Q: The target is MraZ, a transcriptional regulator from Alphaproteobacteria, and the binder is a nanobody.

Target sequence: MVSEAFRGEFYQKVDSKARVSIPAAFRRILEAEDASTTESRPRVYMVYGGKNRNFVECYSKAGADALAAKIEGMEMGSPERDRAERDLISRSVMVEIEPDGRIVLPLKVRAKMGFSAEESAGEAAFAGFTNRFKLYRREVYDAENEDDDDDGVDPLALVGRASRAG

Starting nanobody: EVQLVESGGGLVQPGGSLTLSCAASGSTSGIQVMAWYRQAPGKKRELVAGIWRAGATIYMDSVKGRFTISRDNAKNSVYLQMNSLRAEDTAVYYCAAFWSFGDDAGNYGIYWGQGTLVTVSS

The predicted pose of the binder on its target:
């Protein structure tokens, strides 16, 4: 079965209590990939680890389970597995989606995104990345797009290169 | 615990320049974002500039092109070069450090410095 991909870029206001609406397109996928939604609120799993990441990486229940399964396949006790567990499992938090489609950003997620309680409001960028989506403070997302230098390679050629190499 | 010490504030004429510095000490390995905020009398504290550990930067619109934020991760320090200063830049400037990692008990979120006053007057 092919899971529906998280697609698109969305901008959502973050209020002074750190509440933000999940875009409807993403919410549908989170609900569809969470078998418990008939008896509980749908869940999103937010990974705030990785010191070189300027974003929070978000997964459905099924996506989070698949990530954990990949990590469980790594050699027990290896430095690589320990690192993956620290940054992707320990530095992760589950959040329930409220009936109105909003979530409250946990404190560690807010800190990762650079939101403070001193700000009256802010804006988050939601960006789809096939099996997950990324959550940014809007200004960071815009700055990364503004500073990206195109190396002149057609995006479809990049997909072909990885397929041809493999 | 993280402590932040700002320096470099002062009185300057319009069009002048200042460099603000902020040094972080203590358990600094969990700091992802360092930023400068400012608060003028009667106004809300506002973000001036921020810099992520991996180098991404943001600026409020009114300072873009005039202010530059930079970071020395080895020294756990952040700097704000302020050029072409205007009267509306007058404020107390606060260093902030955003902690999202770490095993230290109890202090998730943001550490604040005590602030340094910048006055731009003709």
């Amino acid at each position: 079965m092919v899971s529906e991909a998280f697609r698109g870029e969305f901008y959502q206001k973050v209020d002074s209590k750190a509440r933000v609406s999940i875009p409807a397109a993403f919410r549908r996928i989170l609900e569809a990939e969470d078998a418990s939604t008939t008896e509980s609120r749908p869940r999103v799993y937010m990974v705030y680890g990785g010191k070189n990441r300027n974003f929070v990486e978000c997964y459905s229940k099924a996506g989070a389970d698949a990530l954990a399964a990949k990590i469980e396949g790594m050699e027990m006790g290896s430095p690589e597995r320990d690192r993956a567990e620290r940054d992707l499992i320990s530095r992760s938090v589950m959040v329930e989606i409220e009936p109105d489609g909003r979530i409250v950003l946990p404190l560690k997620v807010r800190a990762k995104m650079g939101f403070s309680a001193e700000e009256s409001a802010g804006e988050a960028a939601f960006a789809g990345f096939t099996n997950r989506f990324k959550l940014y403070r809007r200004e960071v997302y815009d700055a990364e797009n503004e500073d990206d230098d195109d190396d002149g390679v057609d995006p479809l050629a990049l997909v072909g290169r990885a397929s041809r190499a493999g | 615990e993280v402590q932040l010490v700002e320096s470099g504030g002062g009185l300057v004429q319009p069009g002048g320049s200042l460099t603000l510095s902020c040094a972080a000490s203590g358990s600094t390995s969990g700091i992802q974002v360092m930023a400068w905020y400012r608060q003028a009398p009667g106004k809300k504290r506002e973000l001036v500039a921020g810099i992520w550990r991996a180098g991404a930067t943001i600026y409020m619109d009114s300072v873009k092109g005039r202010f530059t934020i930079s970071r020395d991760n080895a020294k756990n320090s952040v700097y704000l070069q302020m050029n072409s200063l205007r009267a509306e830049d007058t404020a107390v400037y606060y260093c902030a450090a955003f902690w999202s990692f770490g095993d230290d008990a109890g202090n998730y979120g943001i550490y604040w410095g005590q602030g340094t006053l910048v006055t731009v007057s003709s």

With each chain numbered sequentially, not by an antibody scheme, how does this design sit?

A: Every structure here, and every verdict on binding, comes from computation rather than measurement. In the nanobody's CDR1, Q32 hydrogen-bonds to the backbone of target K51. In CDR2, W52 lies against target N54 and V140 and hydrogen-bonds to the K112 backbone. In CDR3, F98 covers target A111, G114, F115 and S116, while F101 meets target Y48, G49, K51 and R91. Framework residues Y37, R45 and W112 line the target loop from S116 to E119.

Q: With that as the parent sequence, what do Q32E, W52N and F98V do?

A: The variant is predicted to bind far worse. Two large aromatic side chains shrink, which probably strips away much of the packing. No reliable pose emerges, though, and the loss cannot be assigned to one substitution.

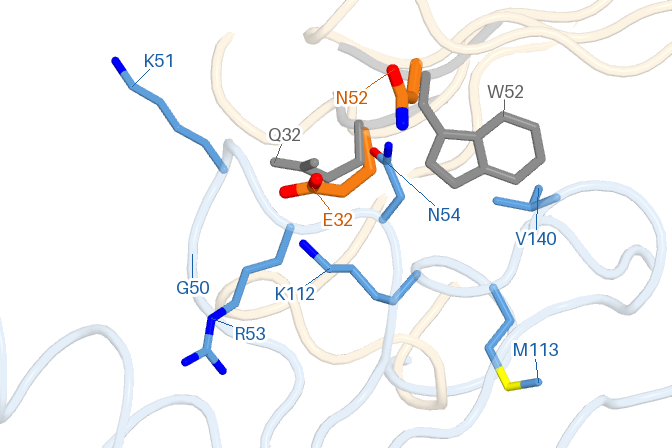
W52N and Q32E are overlaid on the parent's pose near target K51, N54 and K112, with old side chains gray, new ones orange and target residues blue. Only one of the repeated predictions is pictured each time, with dashes for its possible hydrogen bonds; the discussion ignores those that don't recur across predictions.

Q: What about W52L with Y108S?

A: The modelled interface deteriorates sharply, leaving the nanobody's placement uncertain. Leucine is hydrophobic but lacks the ring NH that tryptophan offers the target's K112 backbone. In CDR3, serine may be too short to replace tyrosine against target L107.

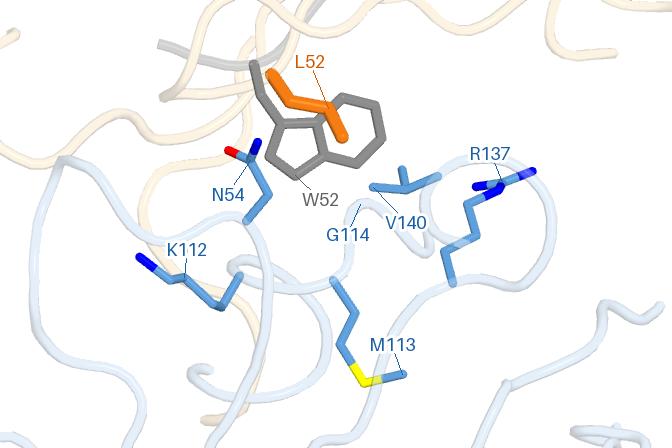
W52L is overlaid on the parent's pose beside target N54, K112 and V140.

Q: And S100D with F101S, both in CDR3?

A: Predicted binding is much worse, with no dependable structure to inspect. In the parent sequence, S100 rests against target A111 and K112. Burying a charge there could be costly, as could removing the neighbouring ring from target Y48 and R91.

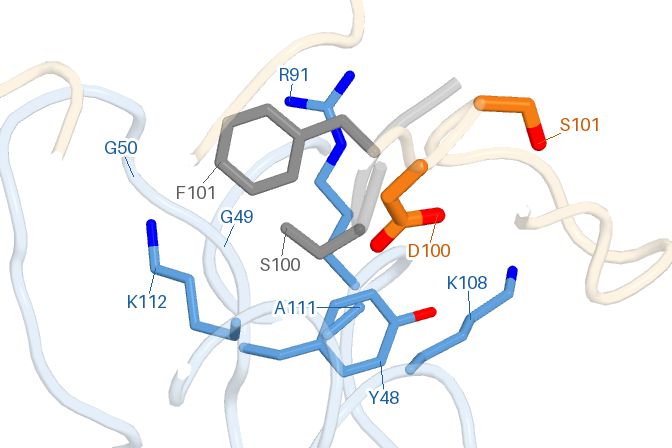
F101S and S100D are shown with target Y48, R91, A111 and K112.

Q: How does A56L fare on its own?

A: The modelled interface improves. Alanine at this CDR2 position only grazes target N54, V140 and E144, whereas leucine settles against all three and reaches A143. The longer nonpolar side chain apparently fills space along the face of a target helix. A56L joins the parent sequence.

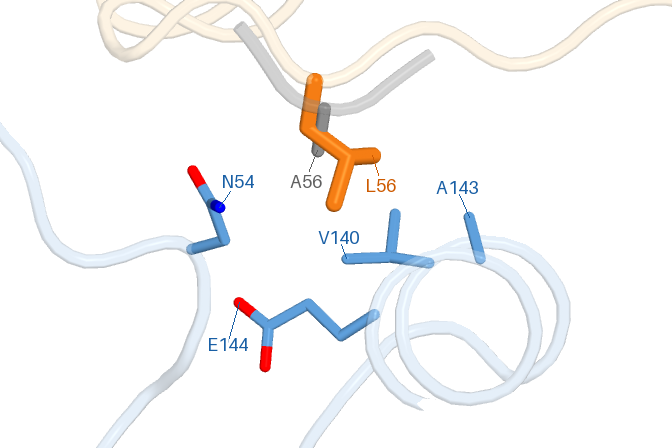
A56L is shown with target N54, V140, A143 and E144.

Q: What follows from R53N and S100I?

A: This variant is predicted to bind better, and both substitutions carry forward. The nanobody's R53 puts a positive charge near target K51; asparagine removes it, keeps the contact and hydrogen-bonds to that lysine's backbone. I100 adds target Y48 to the contacts with A111 and K112. Elsewhere, W52 gains target G114 and F101 loses target K51. Relief of repulsion is a plausible cause, but neither substitution is tested alone.

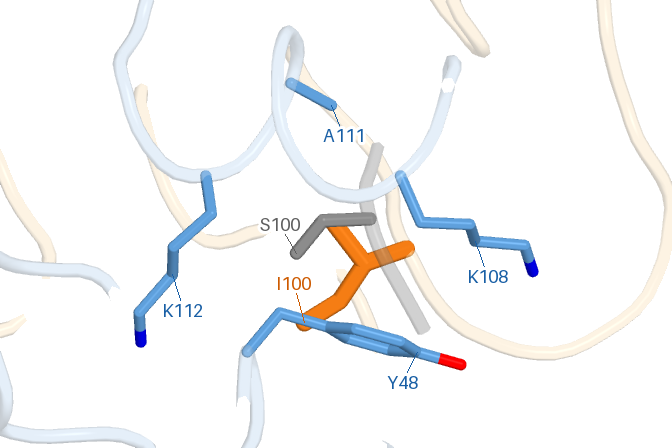
S100I is shown among target Y48, K108, A111 and K112.

Q: Suppose W52N is paired with the reversal N53R?

A: The modelled interaction gets far weaker, and no pose can be trusted. The variant gives up the tryptophan spanning target N54, G114 and V140, and presumably restores the repulsion with target K51.

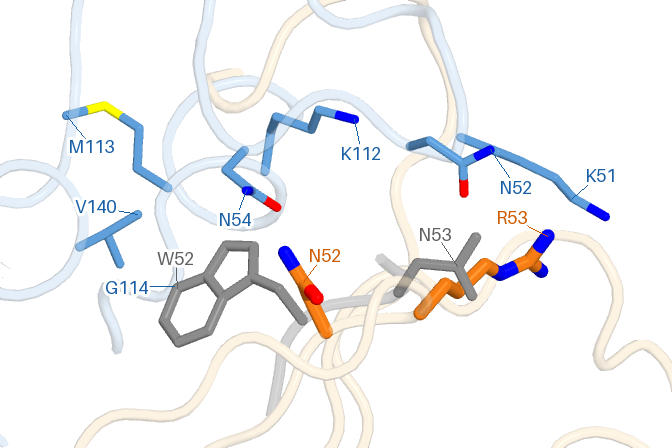
W52N and N53R are overlaid on the parent's pose near target K51, N54 and V140.

Q: What do I100M and Y108D do?

A: They make predicted binding worse. M100 retains target Y48 but leaves A111 and K112, while D108 still touches target L107. The nanobody's W52 loses target G114, although its Y37 gains a hydrogen bond to target E119. Looser packing against the helix around target A111 may be responsible.

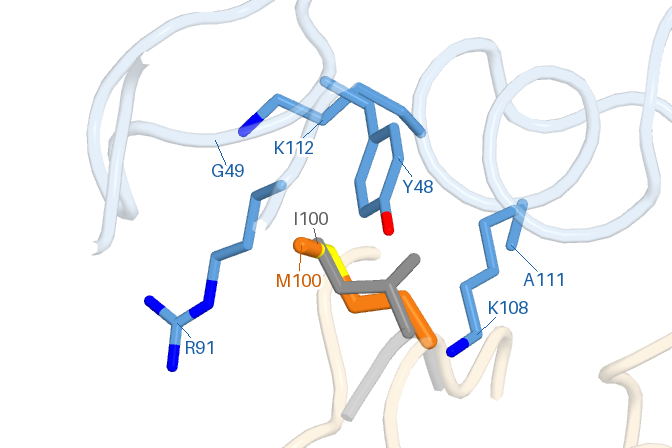
I100M is shown with target Y48, A111 and K112.

Q: How about W52M, F98L and F101I together?

A: The modelled interface deteriorates greatly, and no clear binding arrangement remains. All three replacements are hydrophobic, which suggests that greasiness alone cannot stand in for the size and flat shape of at least one of these rings.

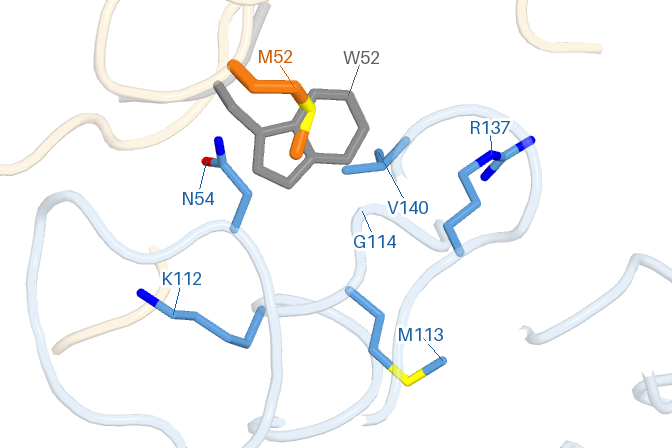
W52M is shown with target N54, K112, G114 and V140.

Q: What happens with Q32E and G109I?

A: The pair is predicted to bind far worse. In the current parent sequence, Q32 hydrogen-bonds to target K112, and G109 has no lasting target contact. Glutamate might seem suited to a lysine, but isoleucine could distort CDR3 where glycine lets it bend. Without a credible pose, the cause stays open.

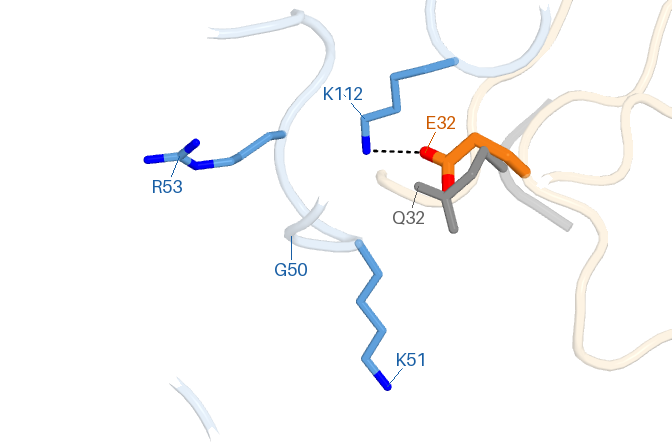
Q32E is shown near target G50, K51 and K112.

Q: And W99E, I100S and D103A, all in CDR3?

A: The modelled interaction gets stronger, and this variant becomes the parent sequence. The restored S100 gives up target Y48, keeps A111 and K112, and hydrogen-bonds to the backbone of target K108. E99, like the tryptophan before it, only brushes target A111, while A103 now brushes K108. The nanobody's G102 backbone also hydrogen-bonds to that lysine, W52 gains target M113, and F101 regains target K51. The loop seems to seat differently, though no single substitution can take the credit.

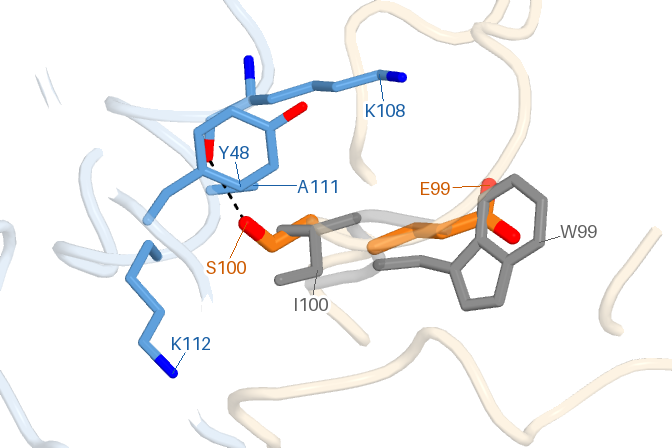
I100S and W99E are shown with target Y48, K108, A111 and K112.

Q: What does L56F do?

A: It is predicted to bind worse. Phenylalanine meets the same target residues as leucine, N54, V140, A143 and E144, but the nanobody's W52 loses target M113 and G114. The bulkier ring may nudge CDR2 out of position, so leucine stays.

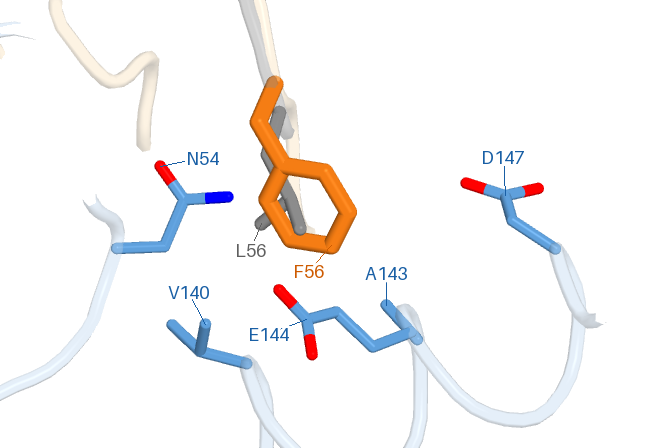
L56F is shown beside target N54, V140, A143 and E144.

Q: How does the combination of L56R, S100I and F101L come out?

A: Much weaker in its modelled interaction, with no settled pose. Arginine brings a charge to where leucine covers target V140 and A143, isoleucine lacks serine's hydroxyl, and position 101 loses its ring. Since I100 belongs to an earlier improved variant, it is not harmful in every setting.

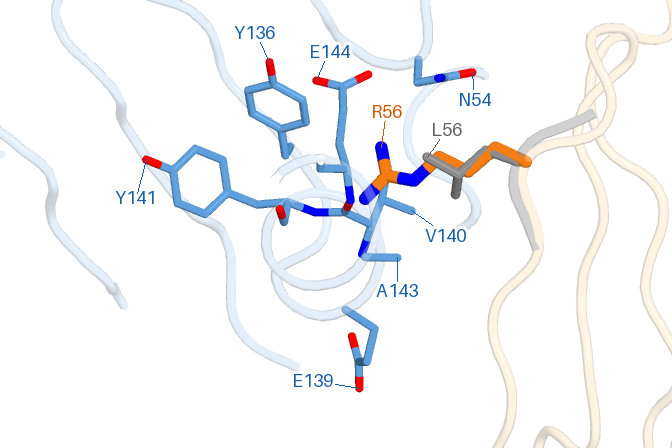
L56R is overlaid on the parent's pose near target V140, A143 and E144.

Q: What about V33Q with W52T?

A: The modelled interface deteriorates. T52 touches and hydrogen-bonds to target N54, but loses tryptophan's contacts with M113, G114 and V140 and its bond to the K112 backbone. In CDR1, Q33 only skims the target, as valine does. The framework also loses its packing against target E118, with W112 shifting to target S116. A small polar residue seems to replace only part of what tryptophan does.

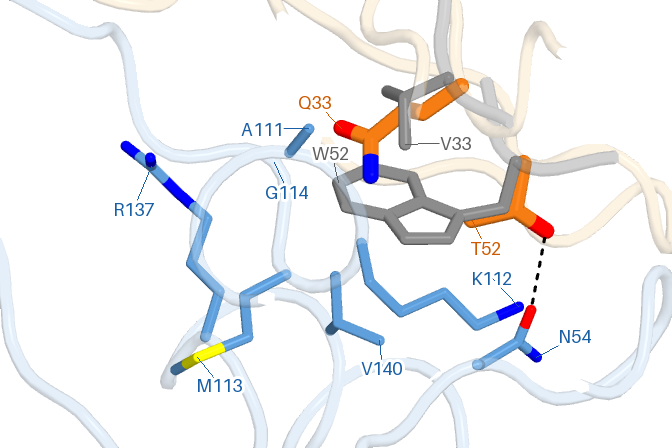
W52T and V33Q are shown with target N54, K112, M113, G114 and V140.

Q: And F101L with A103V?

A: Binding is predicted to be worse. L101 keeps target Y48, K51 and R91, and its backbone hydrogen-bonds to R91, but G49 is lost. V103 stays at the fringe of target K108. The nanobody also loses the S100 hydrogen bond, W52's contact with target M113 and Y108's with target L107, hinting that the disturbance spreads beyond the substituted positions.

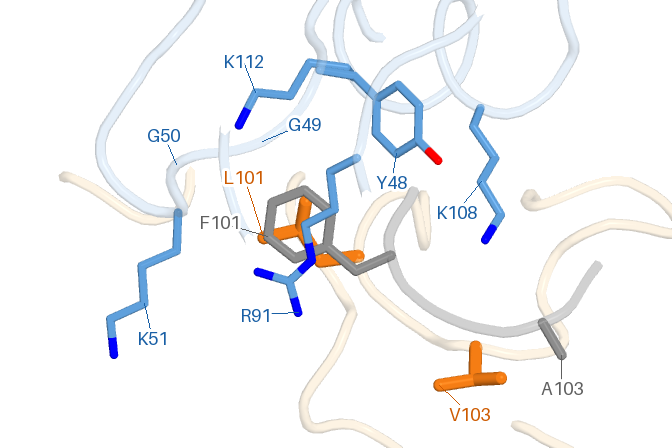
F101L and A103V are shown with target Y48, G49, R91 and K108.

Q: What comes of V33T and F98L?

A: The modelled interaction gets far weaker. Of the target patch under F98, leucine holds only G114, and T33 lacks even valine's light contacts. W52 loses target M113 and its bond to the K112 backbone, and Q32 stops packing against K112. New framework contacts with target G114, S120 and R137 suggest that the nanobody shifts, perhaps for want of the ring's support.

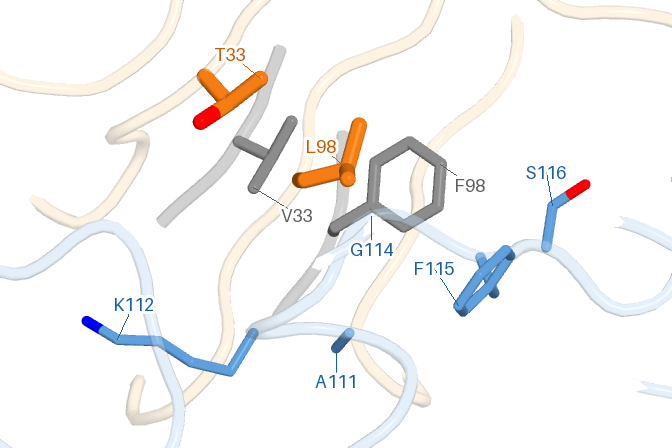
F98L and V33T are shown with target A111, G114, F115 and S116.

Q: How do F98Y, S100G and Y108E fare?

A: This variant is predicted to bind much worse, and its position on the target is unresolved. Tyrosine's hydroxyl may crowd the site around target G114, glycine has no side chain to bond with the target's K108 backbone, and glutamate is an unlikely partner for target L107. Any of these could contribute.

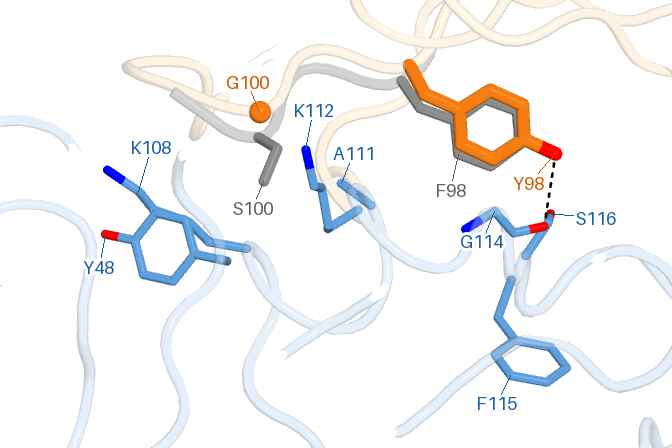
F98Y and S100G are shown with target K108, A111, G114 and F115.

Q: What about L56H with F101M?

A: The modelled interface deteriorates severely. H56 keeps the polar target residues N54 and E144 but loses the nonpolar V140 and A143. M101 trades target Y48 for G50. W52's contact with target G114 and the S100 hydrogen bond also disappear. Reduced hydrophobic packing at both substituted sites is a reasonable explanation.

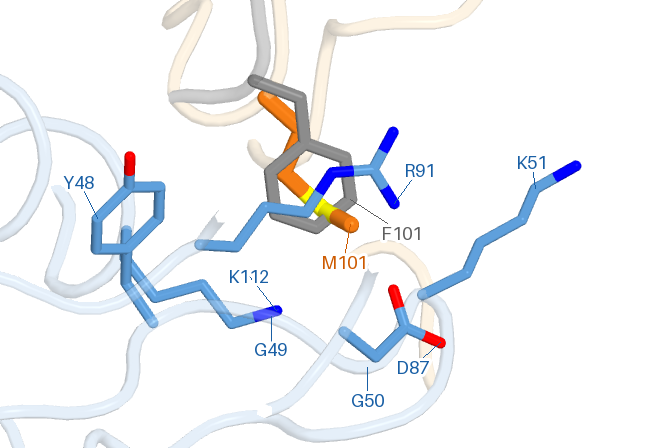
F101M is shown with target Y48, G49, G50, K51 and R91.

Q: And W52N, L56I and S100V?

A: Far worse predicted binding, with no pose firm enough to read contacts from. Asparagine cannot cover the surface that tryptophan does, and valine cannot make serine's side-chain hydrogen bond. Whether isoleucine alone would serve at position 56 remains unknown.

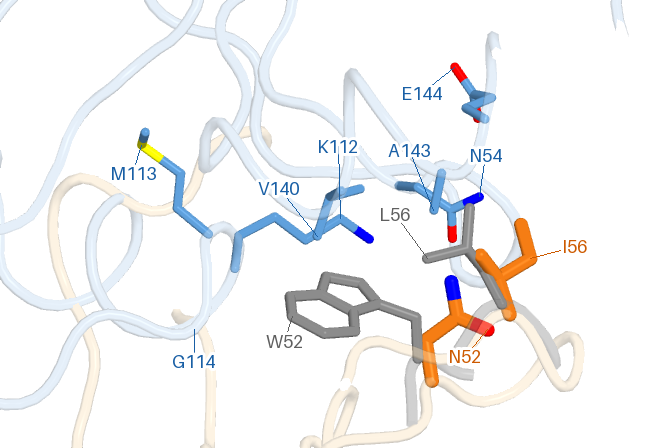
W52N and L56I are overlaid on the parent's pose near target N54, K112, V140 and A143.

Q: Which design ranks best overall?

A: The one carrying R53N, A56L, W99E and D103A, with position 100 back at serine. It is predicted to bind far better than the start, and its interface is modelled with confidence.

Final sequence: EVQLVESGGGLVQPGGSLTLSCAASGSTSGIQVMAWYRQAPGKKRELVAGIWNAGLTIYMDSVKGRFTISRDNAKNSVYLQMNSLRAEDTAVYYCAAFESFGADAGNYGIYWGQGTLVTVSS

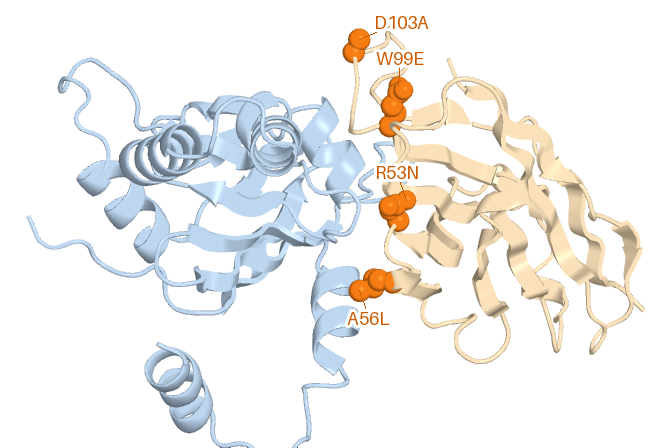
The final complex is shown with the target pale blue, the nanobody pale orange and side chains that differ from the start as orange spheres.

Q: So what does this target want from a binder?

A: The predictions favor three aromatic anchors: W52 across target N54, M113, G114 and V140, bonded to the K112 backbone; F98 on target A111 and G114 to S116; and F101 against target Y48 and R91. Every variant replacing one ranks lower, although each carries other substitutions too.

The cleanest evidence concerns binder position 56, where leucine suits the helix around target V140 and A143 better than alanine or phenylalanine. The predictions also favor neutral hydrogen-bonding residues by the target's lysines: N53 at K51, Q32 at K112, and S100 and the G102 backbone at K108. Those preferences, like E99 and A103, rest on combined substitutions.

They argue against shrinking the anchors, even to other hydrophobic residues, against a bulky or polar side chain at position 56, and against a positive charge beside target K51.